Mutating an antibody Fv against a CHHC U11-48K-type domain protein

The target is a CHHC U11-48K-type domain-containing protein from Spirurina, possibly a single domain of it: MTEELQCLLDQYPVFEYNERQKLRCTLTGHEIPSCFDQLDHYVKTSKFLRAWKIHQIMKEYGEYFDDIGPHEFGCKITRKVIAKDPDDLLRHINGKKFKKDLEKGLFVSMTLNK

The starting Fv has heavy (HC) and light (LC) chains, each numbered sequentially: VH: QVQLQESGPGLVKPSETLSLTCTVSGFSISKNAVHWVRQAPGKGLEWLGVINGGGSTDYNTPFTSRLTISVDTSKNQFSLKLSSVTAADTAVYYCARFDKLALDHWGQGTLVTVSS VL: EIVLTQSPDFQSVTPKEKVTITCRASQSVSKFLHWYQQKPDQSPKLLIKHASTLESGIPSRFSGSGSGTDFTLTINSLEAEDAATYYCQQGQSDPLTFGQGTKLEIK

Modelled complex:
């Protein structure tokens, strides 16, 4: 039981014990009893999985975005507003404008500053 | 603390090129876009263009043939060049930092007069 | 391009009164509408971003509301130092555009 709980916490390293010895999800703020069955159920919810996927994306690409509200990111590169949704983020990051604007910056700098 | 400061010649002859610099501090010029905005005496604000944190530029349509915005990261400077100026280009020129999709810090502005 | 029309162009007001300035967009800008204050011989100063978010350091007598095409800047209990020209600006789409301005004077 304790070993199963720790394995799940290692798989999803976004939980912290609070002062009541409950687990708090740092992505959603949700509190869960510190037992395997409750945590296992929670990490299968759509709310958690959506937040987890955004977390994984922002781990790699977060430097290119500003948090501009409860529902939106602002892209620093393209100046576009993107919903806080995994599909919208991936569509934007894999889009031609994002890739081109990131690469074009390097070429523009070399051309204009020389 | 974020600061922007415009500088350049105050007087430019018609048909010549207006050239300004914006020296910045307190933020990474590779991470924040800078916009250029101008204001003719007694008039409203007119967006000229932007250079983003990756160095990509976008210009307002009337200026696409005359305007060049660039960055020199070694000097913490952004530059604006506007060619073929006329009296209609007489204005105070501002640079402003773009953060969280708003223009949160502005330079003091520099007046450029186009006159013979 | 998105045209922003402010109303009124000019208003002379008494201290301590409530002032309302409107900004109407020619097409939806969602919440991406910002307000700036410009005092004589000074650069613009960001007051409110994203329609209703008060910028740090701005007095709480300033507030903004609206979404889509109709936006309002409100100054509750006007102070003498609020004499300035106020501009709305949309950030929804390029080119970024400003309203024509509203000049506010204190009686």
């Amino acid at each position: 039981m304790t070993e199963e709980l720790q394995c799940l916490l290692d798989q999803y390293p976004v939980f912290e014990y609070n002062e009541r010895q409950k687990l708090r999800c740092t992505l959603t703020g949700h509190e869960i009893p510190s037992c395997f069955d409750q945590l296992d159920h929670y990490v299968k919810t759509s709310k958690f999985l959506r937040a987890w996927k955004i977390h994984q994306i922002m781990k790699e690409y977060g430097e290119y975005f500003d948090d501009i509200g409860p529902h939106e990111f602002g892209c620093k590169i393209t100046r576009k507003v993107i919903a806080k949704d995994p599909d919208d983020l991936l569509r934007h990051i894999n889009g031609k404008k994002f890739k081109k604007d990131l690469e074009k910056g390097l070429f523009v700098s070399m051309t204009l500053n020389k | 603390q974020v600061q922007l400061q415009e500088s350049g010649p105050g007087l430019v002859k018609p048909s010549e090129t207006l050239s300004l610099t914006c020296t910045v501090s307190g933020f990474s010029i590779s991470k924040n876009a800078v916009h250029w905005v101008r204001q003719a005496p007694g008039k409203g604000l007119e967006w000229l263009g932007v250079i983003n944190g990756g160095g990509s530029t976008d210009y307002n349509t009337p200026f696409t043939s005359r305007l060049t915005i660039s960055v020199d990261t070694s000097k913490n400077q952004f530059s604006l060049k506007l060619s073929s100026v006329t009296a209609a280009d007489t204005a105070v020129y501002y640079c402003a930092r773009f953060d969280k999709l708003a223009l949160d810090h502005w330079g003091q502005g520099t007046l450029v007069t186009v006159s013979s | 391009e998105i045209v922003l029309t402010q109303s009124p162009d000019f208003q002379s007001v008494t201290p301590k009164e409530k002032v309302t300035i409107t900004c109407r967009a020619s097409q939806s800008v969602s919440k991406f509408l910002h307000w700036y204050q410009q005092k004589p011989d000074q650069s613009p100063k960001l007051l409110i971003k994203h329609a209703s978010t008060l910028e740090s350091g701005i007095p709480s007598r300033f507030s903004g509301s609206g979404s889509g095409t109709d936006f309002t800047l409100t100054i509750n209990s006007l102070e003498a130092e609020d004499a300035a020209t106020y501009y709305c600006q949309q950030g929804q789409s390029d080119p970024l555009t400003f309203g024509q301005g509203t000049k506010l004077e204190i009686k």

All structures and binding outcomes here come from computation, and none has been measured.

Round 1 makes LC L96Y in CDR-L3, where the leucine has no stable contact with the target. The mutation is predicted to improve binding and enters the parent sequence. The tyrosine hydrogen-bonds to target Arg79, which probably explains the gain.

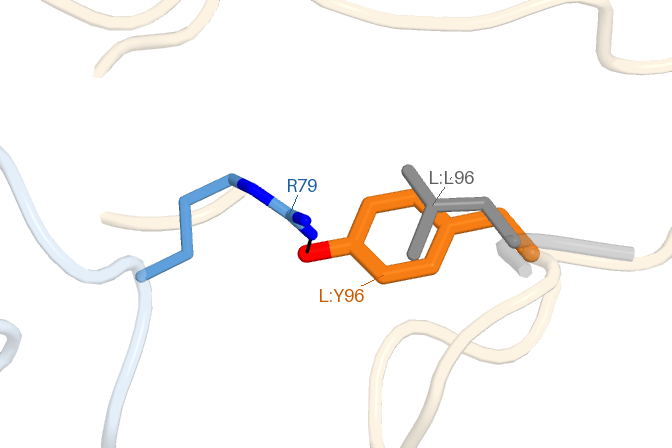
LC L96Y beside target Arg79, with the old side chain gray, the new one orange and the target residue blue. Only one of the repeated predictions is pictured each time, with dashes for its possible hydrogen bonds; only those that persist from model to model count as bonds in the text.

Round 2 combines HC S30D, HC G53R and LC D94N. Both HC residues graze target Leu106 and Phe107, while LC Asp94 forms a salt bridge with target Arg79. The set is predicted to be strongly deleterious and is dropped. No reliable binding geometry emerges, perhaps because a charge pair is lost or arginine crowds the glycine's site.

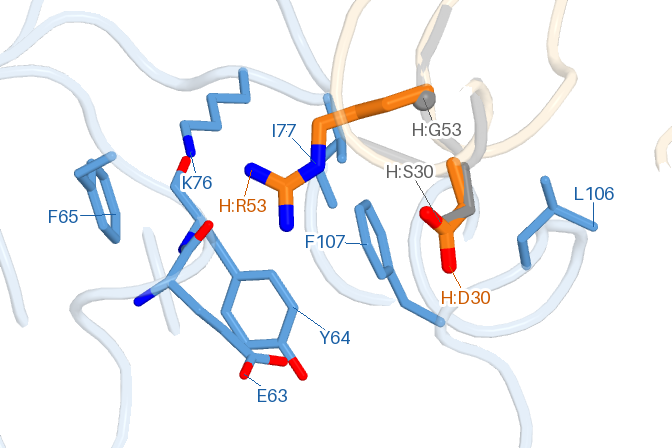
HC G53R and S30D, overlaid on the parent's pose near target Lys76, Ile77, Leu106 and Phe107.

In round 3, HC N52Y replaces a hydrogen bond partner of the target's Ile77 backbone, and LC F32Y alters a ring resting on target Val81. The pair is predicted to impair binding severely and is discarded. The Fv cannot be placed with confidence; tyrosine may be too large for the asparagine's position.

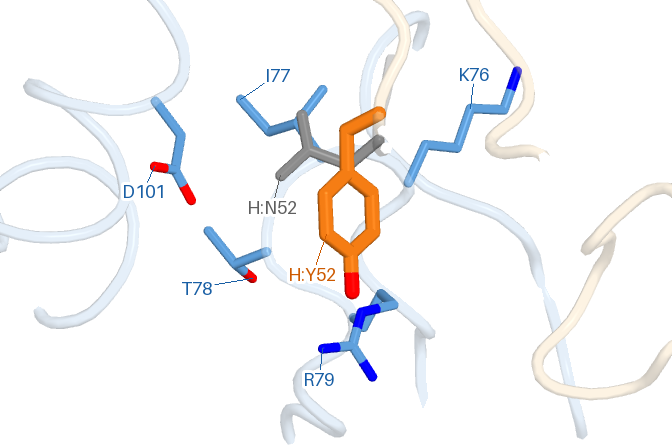
HC N52Y, overlaid on the parent's pose near target Ile77 and Asp101.

Round 4 pairs HC I29F, at a position without lasting target contact, with HC S56R, whose serine hydrogen-bonds to target Asp101. Predicted to be highly deleterious, both are left behind. The complex is poorly defined, but arginine may overshoot the serine's partner, or phenylalanine may disturb CDR-H1.

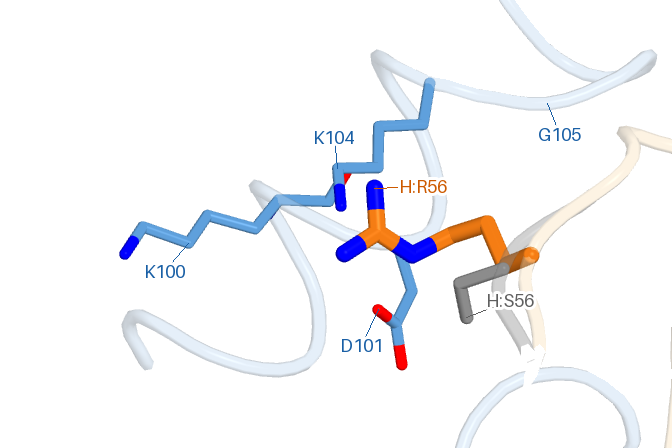
HC S56R, overlaid on the parent's pose near target Lys100, Asp101 and Lys104.

Round 5 tests LC F32Y alone, on the ring against target Val81. It is predicted to be neutral and is not kept. Tyrosine preserves that packing and adds a hydrogen bond to target Glu72, which may merely replace bonds to water. This points to HC N52Y as the problem in round 3.

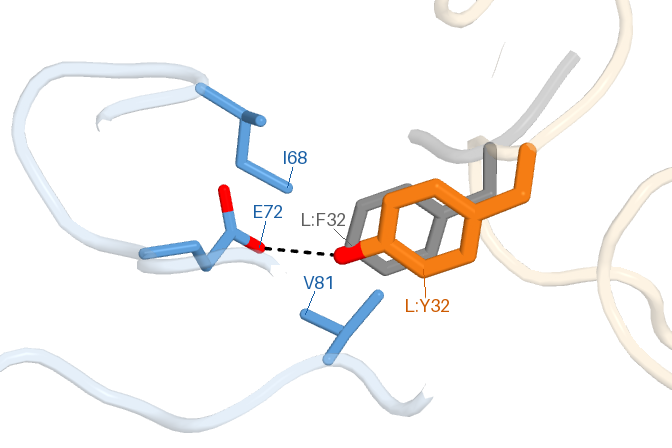
LC F32Y with target Ile68, Glu72 and Val81.

Round 6 changes CDR-H3 with HC D99R and L101Y. The aspartate lies near the like-charged target Asp66, and the leucine nestles against target Ile68, Gly74 and Arg79. The combination is predicted to impair binding greatly, so the parent stands. No dependable pose results. Although arginine should complement Asp66, either larger side chain may not fit.

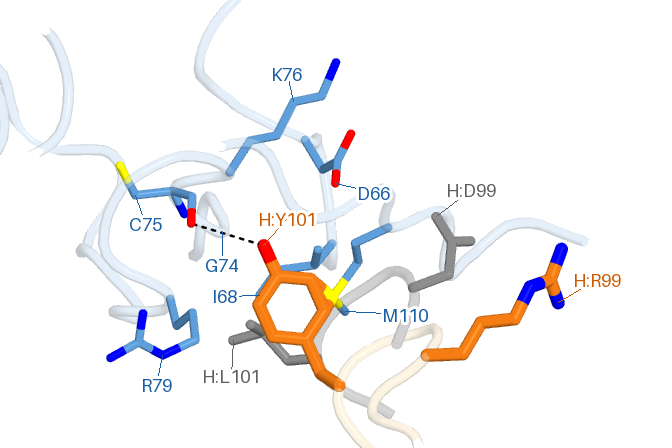
HC L101Y and D99R with target Asp66, Ile68, Gly74 and Arg79.

Round 7 makes only LC D94Q, replacing a salt bridge partner of target Arg79. This is predicted to be strongly deleterious and is rejected. One swap to a longer, neutral side chain leaves the pose uncertain, suggesting that the aspartate anchors the interface, as round 2 also hints.

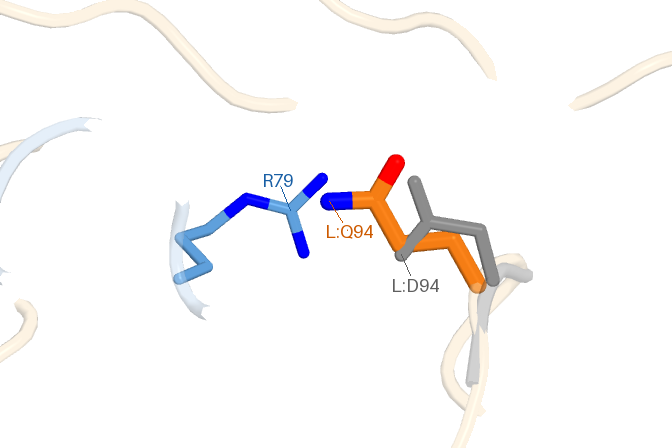
LC D94Q, overlaid on the parent's pose near target Arg79.

Round 8 introduces HC G54S and F98P. The glycine skims target Ile77, Asp101 and Lys104 through Phe107, and the phenylalanine lies against target Arg79. Together they are predicted to impair binding sharply, and the parent is unchanged. There is no trustworthy complex to inspect, but proline removes an aromatic surface and could distort CDR-H3.

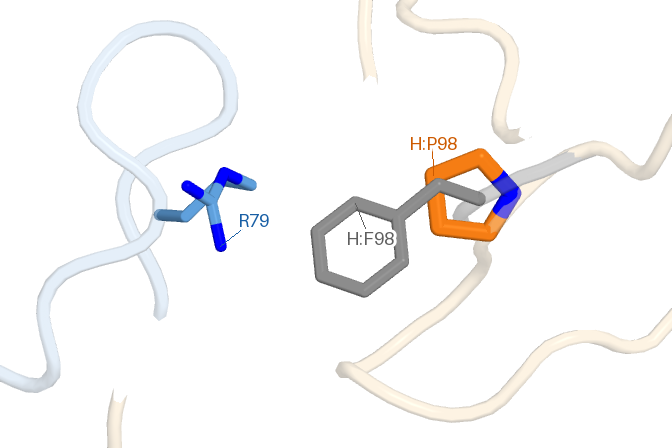
HC F98P, overlaid on the parent's pose near target Arg79.

Round 9 repeats HC G54S, now with HC L101M at the leucine touching target Ile68, Gly74 and Arg79. The pair is predicted to be beneficial and joins the parent sequence. Serine hydrogen-bonds to the backbone of target Asp101, while flexible methionine keeps the leucine's partners. Either could supply the gain, and HC F98P becomes the likelier cause of the round 8 result.

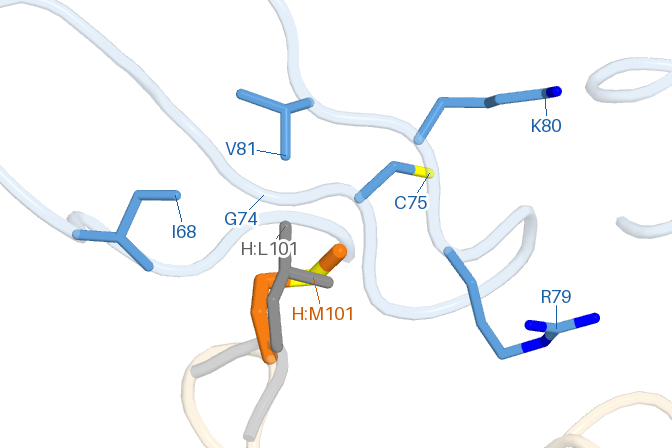
HC L101M with target Ile68, Gly74 and Arg79.

Round 10 makes HC F98Y, HC M101G and LC F32Y, at residues that together cover target Ile68, Gly74, Arg79 and Val81. The trio is predicted to be very deleterious and is dropped. The Fv shifts to another pose, with HC Tyr98 against target Glu103 through Gly105, LC Tyr32 hydrogen-bonded to target Glu63, and HC Gly101 disengaged. Losing the methionine's packing plausibly contributes.

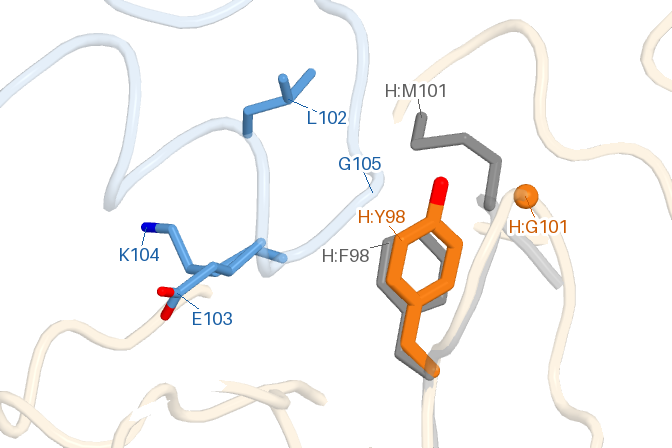
HC M101G and F98Y near target Leu102 through Gly105, with the parent overlaid on the variant's pose.

Round 11 couples HC H35M, at a histidine just brushing target Arg79, with LC F32V, at the ring touching target Ile68 and Val81. The mutations are predicted to impair binding and are not retained. Valine holds only Val81. New contacts form elsewhere with target Val81 and Glu72, but the HC Ser54 hydrogen bond and the LC Lys31 and Asp94 salt bridges disappear, apparently a poor exchange.

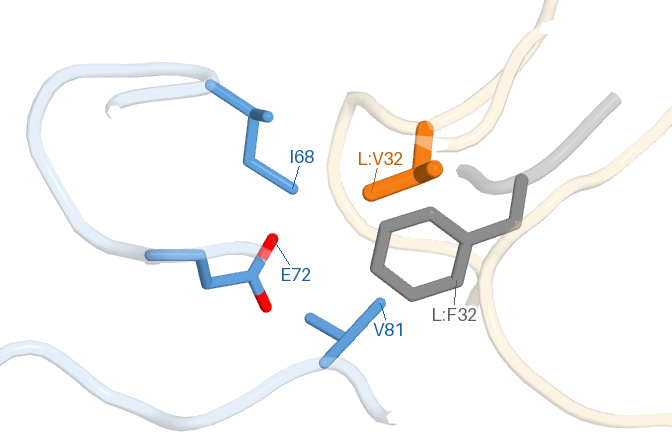
LC F32V with target Ile68, Glu72 and Val81.

In round 12, HC S56Y replaces the serine bonded to target Asp101, and LC K31V the lysine paired with target Glu72. They are predicted to impair binding severely, leaving the parent in place. Tyrosine leans on target Asp101 and Lys104, while valine finds no consistent partner. The new packing seemingly cannot repay the lost polar interactions.

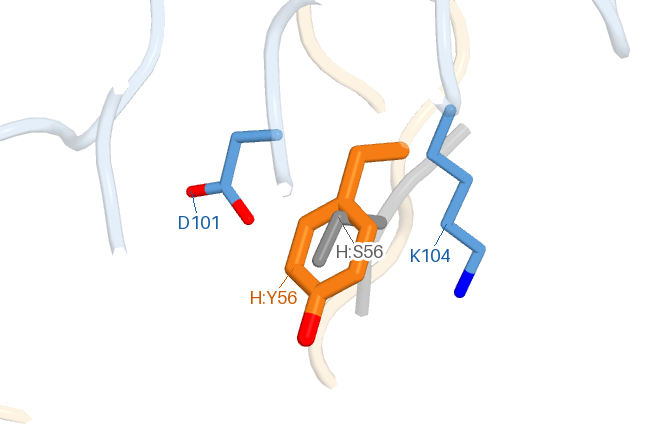
HC S56Y with target Asp101 and Lys104.

Round 13 brings together HC S56K, LC D94Q and LC Y96D. The serine bonds to target Asp101, and both LC residues engage target Arg79. This variant is predicted to be strongly deleterious and is set aside. Its pose is unresolved. LC D94Q did as much alone, so the other mutations cannot be judged.

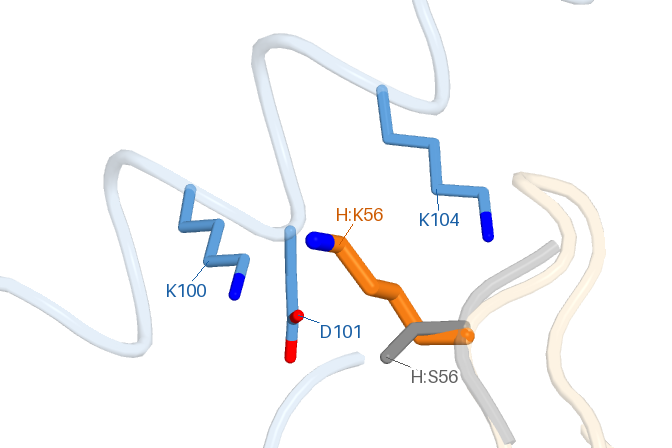
HC S56K, overlaid on the parent's pose near target Lys100, Asp101 and Lys104.

Round 14 makes HC S54M, HC D99H and LC Y96E. The serine and tyrosine hydrogen-bond to the target's Asp101 backbone and Arg79 respectively, and the aspartate sits near target Asp66. The set is predicted to improve binding and is carried forward. Methionine lies against target Tyr64, Ile77, Asp101 and Gly105, histidine lightly meets Asp66, and glutamate forms a salt bridge with Arg79. HC Asn52 also gains contacts with target Ile77 and Asp101, and HC Met101 with target Lys80. Added burial, relieved repulsion and charge pairing may each help.

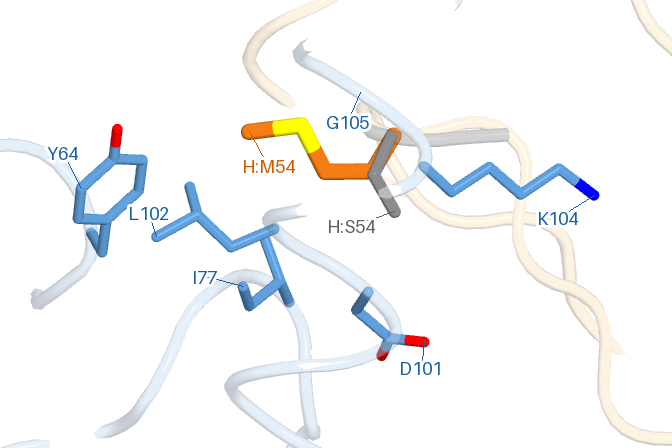
HC S54M with target Tyr64, Ile77, Asp101 and Gly105.

Round 15 combines HC G55Q, where the backbone hydrogen-bonds to target Lys104, with LC E96S, at the new salt bridge to target Arg79. Predicted to be beneficial, the pair enters the parent sequence. Glutamine keeps the backbone bond and reaches target Val108, while serine has no persistent contact. The added packing may account for the gain, and this salt bridge appears dispensable.

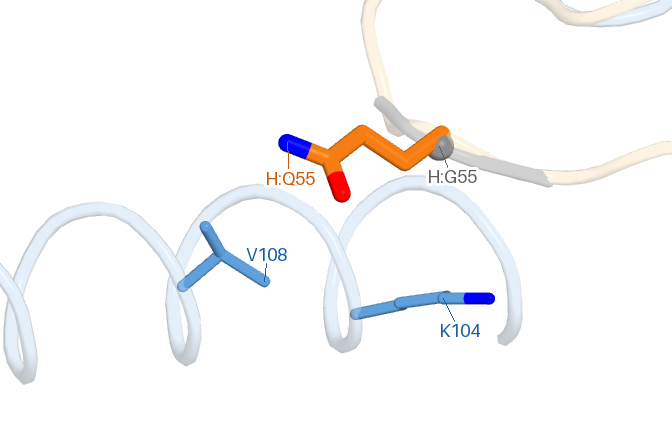
HC G55Q with target Lys104 and Val108.

Round 16 returns to LC F32Y, with the ring now contacting target Ile68, Glu72 and Val81. The mutation is again predicted to be neutral and is not adopted. Tyrosine retains Val81, which HC Met101 now also touches, and trades its other packing for a hydrogen bond to Glu72, apparently an even exchange.

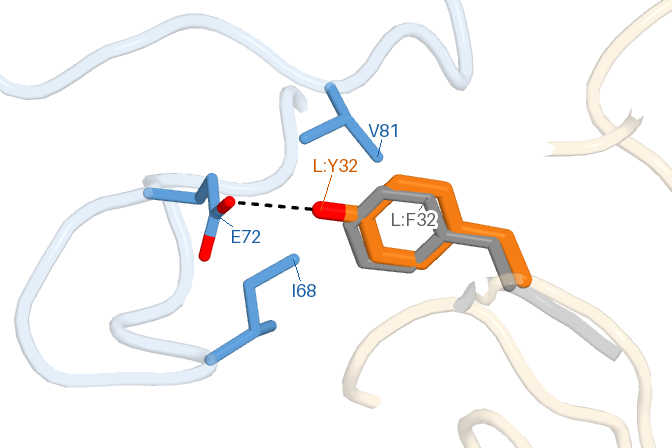
LC F32Y with target Ile68, Glu72 and Val81.

The best design comes from round 15: VH: QVQLQESGPGLVKPSETLSLTCTVSGFSISKNAVHWVRQAPGKGLEWLGVINGMQSTDYNTPFTSRLTISVDTSKNQFSLKLSSVTAADTAVYYCARFHKMALDHWGQGTLVTVSS VL: EIVLTQSPDFQSVTPKEKVTITCRASQSVSKFLHWYQQKPDQSPKLLIKHASTLESGIPSRFSGSGSGTDFTLTINSLEAEDAATYYCQQGQSDPSTFGQGTKLEIK

Its mutations, HC G54M, G55Q, D99H and L101M with LC L96S, are together predicted to improve binding greatly over the start, and its modelled interface is confident.

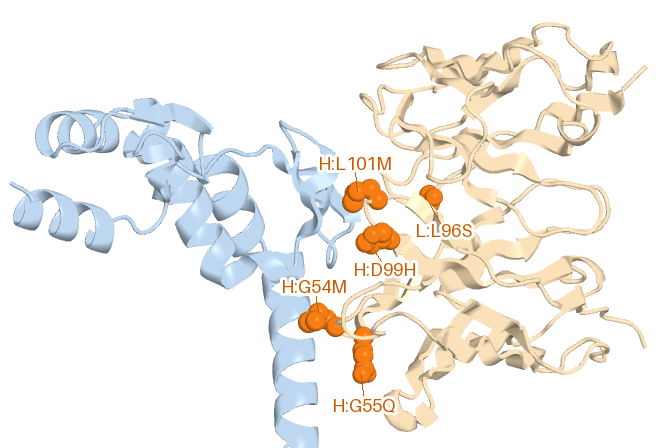
The final complex, with the target pale blue, the binder pale orange and side chains that differ from the start as orange spheres.

The predictions favor a binder that surrounds target Arg79, with aspartates at LC 94 and HC 58 for its charge and HC Val50, Phe98 and Met101 for packing. Of these, only LC Asp94 is tested alone. The neighboring target Ile68 and Val81 suit a hydrophobic side chain at HC 101 and an aromatic ring at LC 32, where a hydroxyl adds no predicted benefit. Around target Asp101, the favored CDR-H2 keeps small, polar HC Asn52 and Ser56, while longer HC Met54 and Gln55 reach target Ile77 and Val108. LC 96 can be small, and HC 99 need not be acidic.

The predictions argue against replacing LC Asp94 with a neutral amide. Less certainly, because these mutations come in combinations, they also disfavor bulky residues at HC 52, 53 and 56, proline at HC 98, and glycine or tyrosine at HC 101.